Engineer: What is the target, and where is the site?

Analyst: It is a bacterial DUF1841 family protein, or possibly one domain of it. The site is a largely hydrophobic helical surface and an adjoining loop.

Engineer: The target sequence is: MKKYDPHTAPVPEDWNLLDEAERIELIKRYHKKARVKLPNATLHAGIHTGVENQIAMGDETPVARTIERLLDEGLDRHDALHAVGAALAHHIHAIMANPETAPGEDAYYQELEALTARKWRES

The starting nanobody, numbered sequentially rather than by an antibody scheme, is: QVQLVESGGGLVQAGGSLRLSCAASGFTSPLDVLYWYRQAPGKEREWVAAINAGVGITEYADSVKGRFTISRDNAKNTVYLQMNSLKPEDTAVYYCYVNRRGHYWGQGTQVTVSA

Modelled complex:
């Protein structure tokens, strides 16, 4: 896989063959070409990678079906990835802020279920 | 099951460097966060640095920011703490820690920084 486009889901077999650094670099290249200015391009690419990894896990997480629902609600795939990515980033930061009392995975999944296309556009 | 084994501690002069390792088996979820804590004699255990395994988000305590770097080698299931510009105040037992359906602590590794 030599090119990443967030508007088209990667084939999981091709995605899974890449190492983490390759995934991050492909995502960074996309955002650079799209002229998206990011305060932390590597962190942004890492969050994208985390979301795409969860999609590639299929039904092991609710992420793939959350993305599909957001597409049905009218987001394009890149915006849906950002909406899930914001939830993922919020959850990771919450874990890091309170290591001994950190929220479990259920809090993350509840945040995903609360996402809507309308709320994302208003944010 | 998460298992954590620290290594790399030792004696070093102030201004020197040291790299700690935490071998972290069972660290497989994109939500997993590994922390370094330290405990100096007579003091409470304090957080030092954290890394999320799946995304690579890192955070540092103010007292070590700019001097310490946390990193991960996915192939070895190992998290590192590179400690530069060490001060006598950094003398402590350093522990790695994960909270994933339970609290998992390593055994600790001693770091001693001489003046």
């Amino acid at each position: 896989m030599k090119k990443y486009d967030p508007h088209t889901a990667p084939v999981p077999e091709d995605w899974n063959l890449l190492d983490e650094a390759e995934r991050i670099e492909l995502i960074k290249r996309y955002h650079k070409k799209a002229r998206v200015k990011l305060p932390n391009a590597t962190l942004h690419a890492g969050i994208h990678t985390g979301v795409e990894n969860q999609i590639a896990m299929g039904d092991e997480t609710p992420v793939a079906r959350t993305i599909e629902r957001l597409l049905d609600e009218g987001l394009d795939r890149h915006d849906a990835l950002h909406a899930v990515g914001a939830a993922l980033a919020h959850h990771i930061h919450a874990i890091m802020a309170n290591p001994e009392t950190a929220p479990g995975e259920d809090a993350y999944y509840q945040e995903l279920e609360a996402l809507t296309a309308r709320k994302w556009r208003e944010s | 099951q998460v298992q954590l084994v620290e290594s790399g501690g030792g004696l070093v002069q102030a201004g020197g460097s040291l790299r700690l390792s935490c071998a972290a088996s069972g660290f497989t979820s994109p939500l997993d966060v590994l922390y370094w804590y330290r405990q100096a004699p007579g003091k409470e255990r304090e957080w030092v640095a954290a890394i999320n395994a799946g995304v690579g988000i890192t955070e540092y305590a103010d007292s070590v920011k700019g001097r310490f770097t946390i990193s991960r080698d996915n192939a070895k299931n190992t998290v590192y703490l590179q400690m530069n510009s060490l001060k006598p105040e950094d003398t402590a037992v350093y522990y790695c820690y994960v909270n994933r359906r339970g609290h998992y602590w390593g055994q600790g590794t001693q770091v001693t920084v001489s003046a």

How do they meet?

Analyst: The binder's CDR1 and CDR2 cover the helices around the target's Ile92, Ile95 and Met96, while CDR3 meets the loop at the target's Pro99 and Glu100. All structures and outcomes here are computed, with no experiments behind them.

Engineer: What does L31I do in CDR1?

Analyst: It brings a large predicted loss. The binder's Leu31 rests against the target's His91, Glu105 and Tyr108, and isoleucine yields no reliable pose. Branching nearer the backbone may fit this spot poorly.

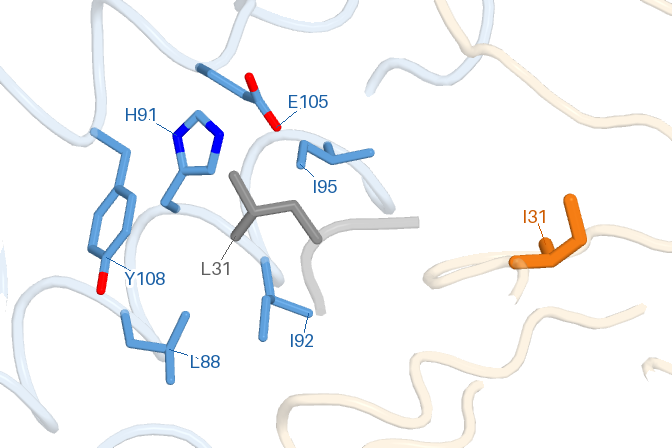
L31I is overlaid on the earlier pose near the target's His91, Glu105 and Tyr108, with the old side chain gray, the new orange and target residues blue. Dashes in these pictures mark polar contacts in a single prediction; a bond that most other predictions lack is treated as absent in the text.

Engineer: And Y35L, also in CDR1?

Analyst: A predicted loss. The binder's Tyr35 hydrogen-bonds to the target's Ile95 backbone and lies against Met96 and Pro99. Leucine lacks the hydroxyl and the reach, which may be why its pose is uncertain.

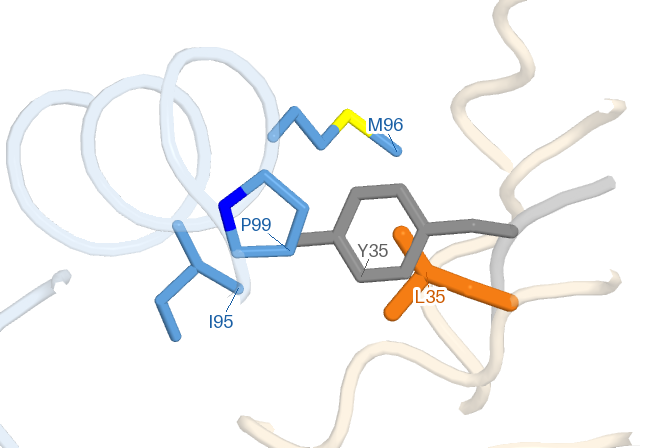
Y35L is shown with the target's Ile95, Met96 and Pro99.

Engineer: How does A50W fare in CDR2?

Analyst: The predicted loss is large. The binder's Ala50 only grazes the target's Met96, and the mutant finds no dependable placement. There is probably too little room for tryptophan.

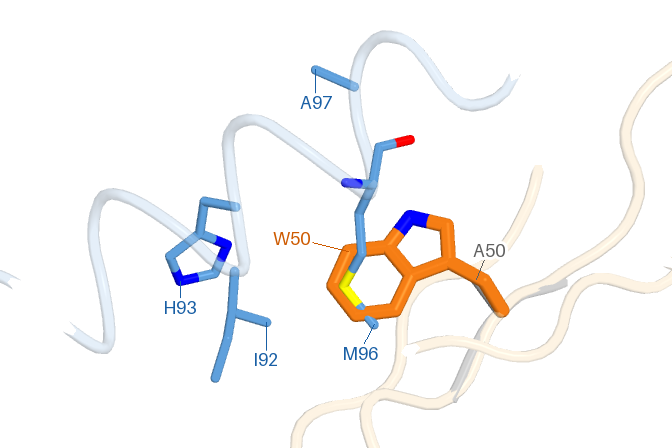
A50W is overlaid on the earlier pose near the target's Ile92, His93 and Met96.

Engineer: What about P30V in CDR1?

Analyst: That gives a predicted gain and becomes the current lead. The binder's Val30 keeps proline's contact with the target's Gln54 and adds Leu88, plausibly extending the hydrophobic packing.

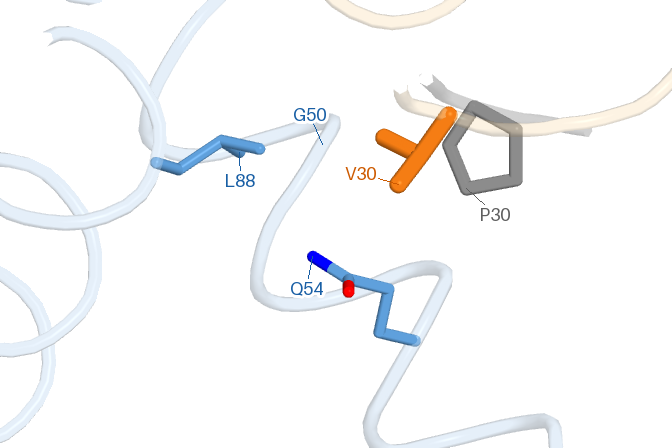
P30V is shown with the target's Gly50, Gln54 and Leu88.

Engineer: Suppose we combine I51L, V55I and T58L in CDR2 with Y97M in CDR3?

Analyst: Together they cause a large predicted loss, with no trustworthy pose. In the current lead, the binder's Ile51 and Thr58 brush the target's Met96, while Val55 nestles against Gly46, Ile47, Leu88 and Ile92. Methionine cannot reproduce the binder Tyr97's hydrogen bond to the target's Pro99 backbone, but no single mutation can be blamed.

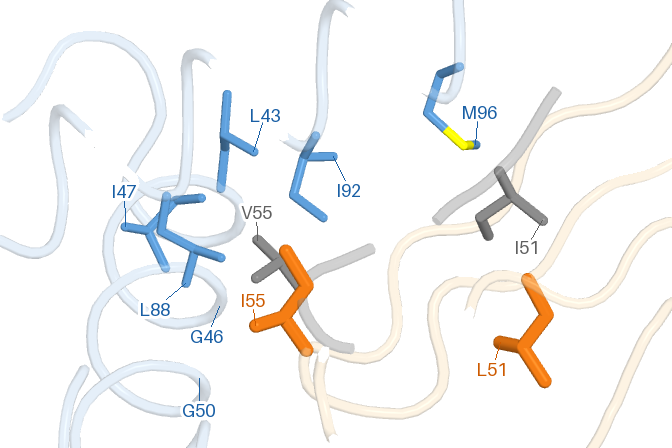
V55I and I51L are shown with target residues including Ile47, Ile92 and Met96.

Engineer: And T58I alone?

Analyst: Essentially no predicted change, so threonine stays. Either side chain merely skims the target's Met96, so extra hydrophobicity seems to have little to work with.

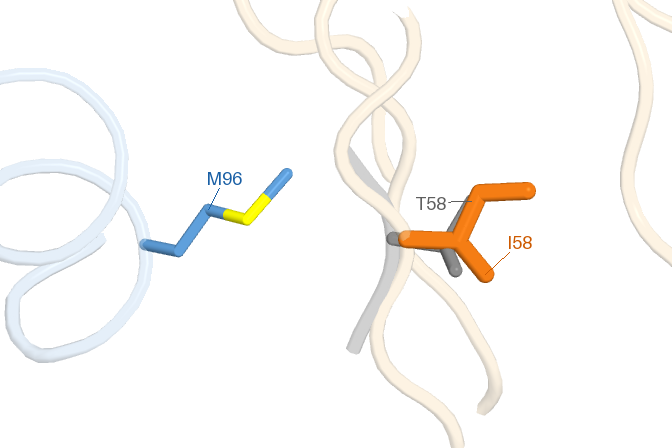
T58I is shown with the target's Met96.

Engineer: What happens with Y97A?

Analyst: A large predicted loss follows. Alanine removes the ring and the hydrogen bond to the target's Pro99 backbone, and the pose becomes unreliable. The tyrosine likely anchors CDR3 to the target's loop.

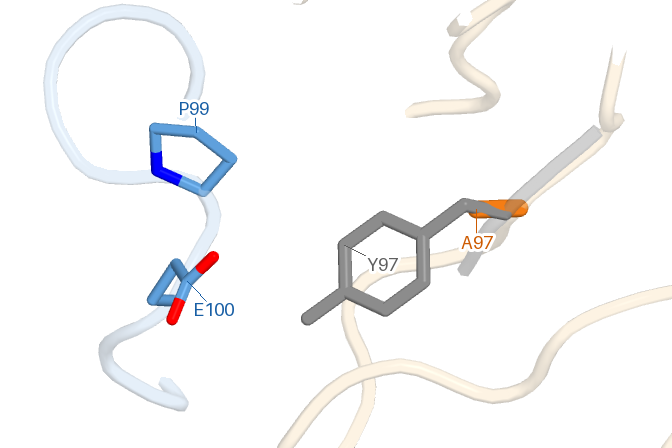
Y97A is overlaid on the earlier pose near the target's Pro99 and Glu100.

Engineer: How about L31F, V55N, N99S and H103K together?

Analyst: This mutant shows a large predicted loss and no convincing pose. It disturbs the binder's Leu31, now against the target's Ile95, Glu105 and Tyr108, and makes the hydrophobic position 55 polar. It also shortens the binder's Asn99, which hydrogen-bonds to the target's Pro99 and Glu100 backbone, and replaces a histidine that brushes Glu100. Their separate effects are unknown.

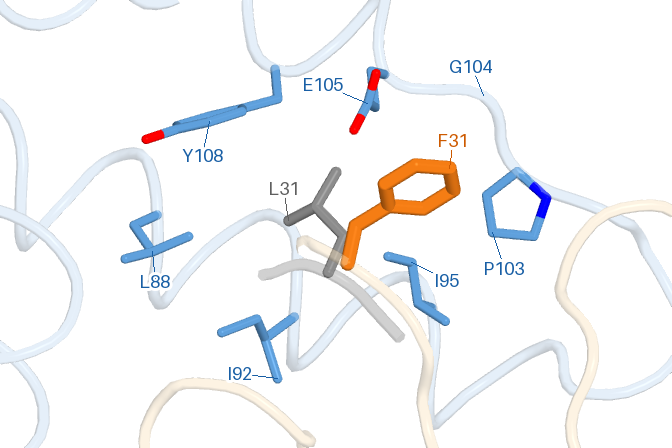
L31F is overlaid on the earlier pose near the target's Ile95, Glu105 and Tyr108.

Engineer: What does S29F do in CDR1?

Analyst: It produces a large predicted loss. The binder's Ser29 hydrogen-bonds to the target's Glu105, which phenylalanine's side chain cannot do, and no clear pose emerges.

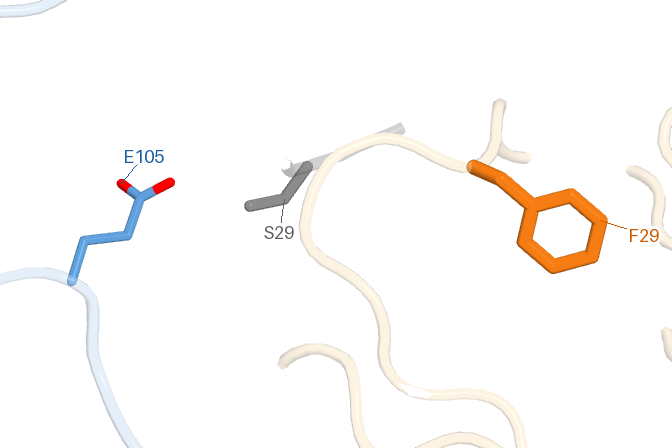
S29F is overlaid on the earlier pose near the target's Glu105.

Engineer: And S29Y?

Analyst: A predicted loss, milder than with phenylalanine. Tyrosine leans on the target's Glu105 and hydrogen-bonds to its Tyr109 instead. That bond may partly compensate for the one serine makes.

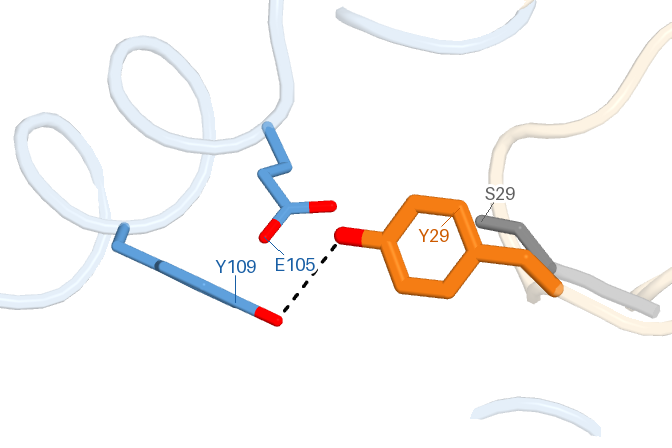
S29Y is shown with the target's Glu105 and Tyr109.

Engineer: Where does V33W in CDR1 leave us?

Analyst: With a large predicted loss. The binder's Val33 sits against the target's Ile95 and Met96, whereas the tryptophan mutant cannot be placed with confidence. Its bulk probably crowds the helix.

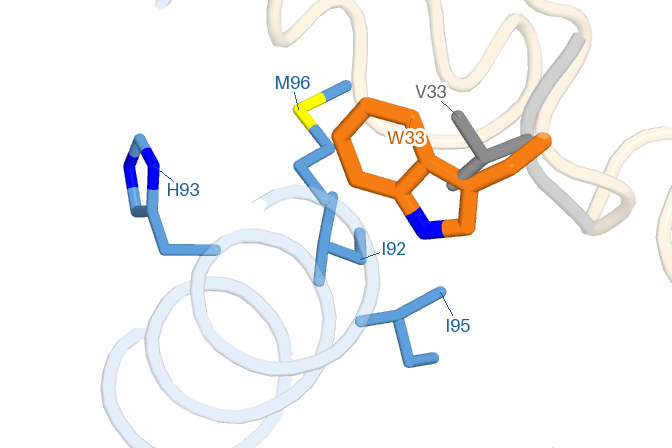
V33W is overlaid on the earlier pose near the target's Ile92, Ile95 and Met96.

Engineer: What about T58R?

Analyst: The prediction is about level, and the mutation is left out. Threonine's faint touch on the target's Met96 gives way to no lasting contact. As with isoleucine, this suggests the position contributes little.

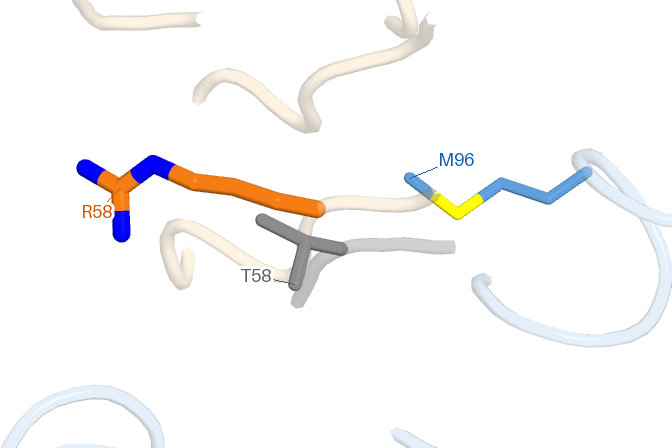
T58R is shown with the target's Met96.

Engineer: And R100L in CDR3?

Analyst: It yields a predicted gain and joins P30V in the current lead. Neither side chain consistently reaches the target, and the binder's Val55 loses contact with the target's Leu88 and Ile92. The contacts don't explain this result.

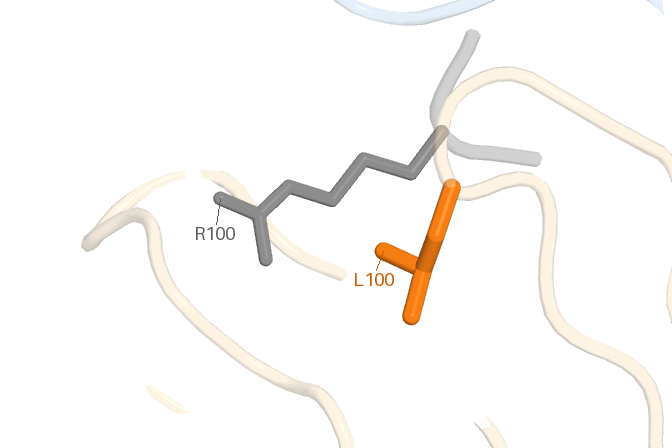
R100L is shown with no target residue close enough to draw.

Engineer: How does A53I do in CDR2?

Analyst: The predicted outcome hardly moves, so alanine remains. Alanine has no stable contact, while isoleucine just reaches the target's Glu20. The binder's Val55 regains the target's Leu88 and Ile92, without evident benefit.

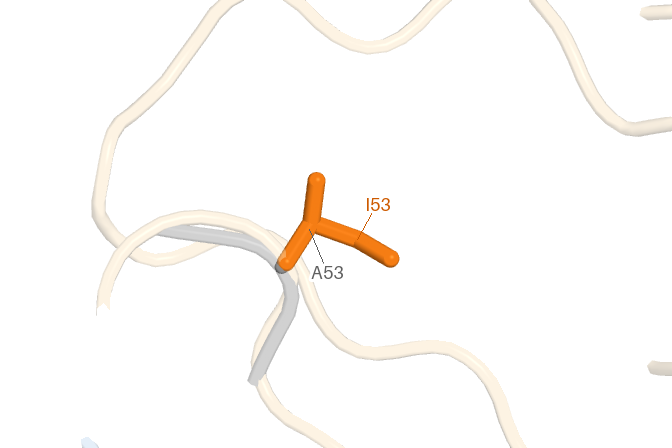
A53I is shown with no target residue near enough to draw.

Engineer: What comes of Y97N?

Analyst: A large predicted loss. Asparagine makes no sustained contact, so the bond to the target's Pro99 backbone disappears. The binder's Asn99 picks up packing against Pro99 but loses its Glu100 backbone bond and Ala102 contact, and the binder's Ile57 leaves the target's Ala89. Considering alanine too, this position seems to need tyrosine's reach as well as polarity.

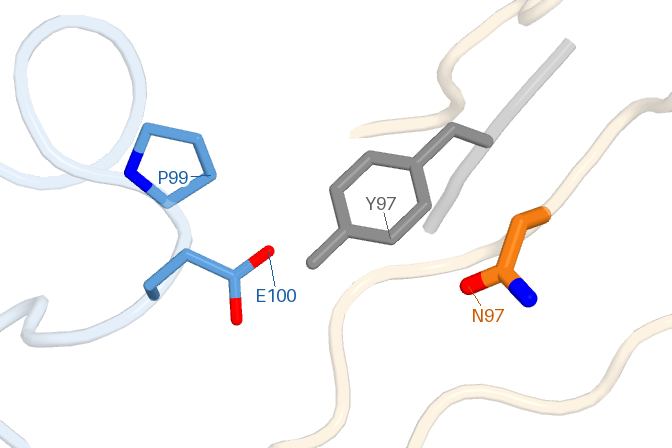
Y97N is shown with the target's Pro99 and Glu100.

Engineer: And V30Y, L31S, Y35V and N99H together?

Analyst: They give a large predicted loss, leaving the pose unresolved. The binder's Val30 and Leu31 both pack against the target's helices, while its Tyr35 and Asn99 hydrogen-bond to the target's backbone. Replacing them all plausibly disrupts both kinds of contact, though their shares can't be separated.

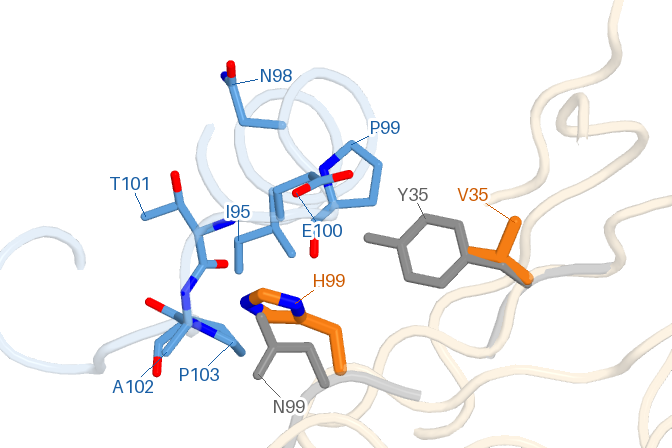
N99H and Y35V are overlaid on the earlier pose near the target's Ile95, Pro99 and Glu100.

Engineer: What about N52S, A53V and G54K in CDR2, with H103K in CDR3?

Analyst: The set delivers a predicted gain and is carried forward. The binder's Ser52 keeps asparagine's contact with the target's Ile92. At binder positions previously out of contact, Val53 grazes the target's Glu20, and Lys54 grazes Glu20 and Gly46. The binder's Lys103 retains histidine's packing on the target's Glu100 and adds a salt bridge.

Elsewhere, the binder's Val30 gains the target's Gly50, Tyr97 packs against Pro99, and Val55 trades Gly46 for Ile92. Charge pairing may help, but no mutation is isolated, and H103K also appears in a losing combination.

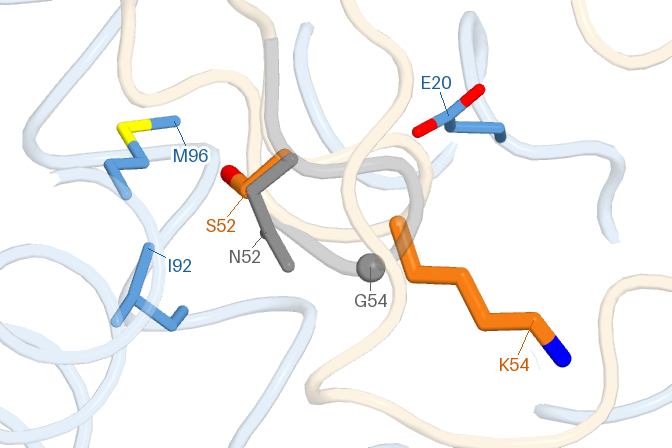
N52S and G54K are shown with the target's Glu20, Ile92 and Met96.

Engineer: Which design is best overall?

Analyst: That mutant, carrying P30V, N52S, A53V, G54K, R100L and H103K. It shows a large predicted gain over the start, with a confidently modelled interface.

Its sequence is: QVQLVESGGGLVQAGGSLRLSCAASGFTSVLDVLYWYRQAPGKEREWVAAISVKVGITEYADSVKGRFTISRDNAKNTVYLQMNSLKPEDTAVYYCYVNLRGKYWGQGTQVTVSA

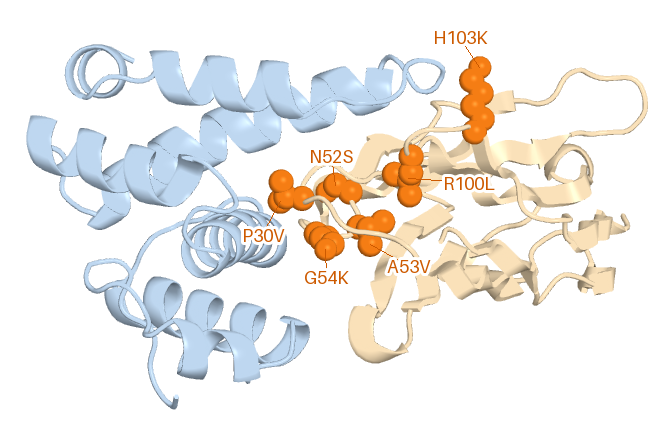
The final complex shows the target in pale blue, the binder in pale orange and the side chains that differ from the start as orange spheres.

Engineer: So what does this target want from a binder?

Analyst: The predictions favor modest-sized hydrophobic side chains over the helices. The binder's Val30, Leu31, Val33, Ala50, Val55 and Ile57 cover a patch including the target's Ile47, Leu88, Ile92, Ile95, Met96 and Tyr108. They also favor hydrogen bonds from the binder's Tyr35, Tyr97 and Asn99 to the target's backbone at Ile95, Pro99 and Glu100.

Polar partners complete the modelled interface: the binder's Ser29 with the target's Glu105, Lys103 with Glu100, Glu59 with His93, and the framework's Arg72 and Asn74 with Glu20. Binder position 58 tolerates varied chemistry. The predictions argue against aromatics at binder positions 29, 33 and 50, isoleucine at 31, and shorter replacements for Tyr35 or Tyr97.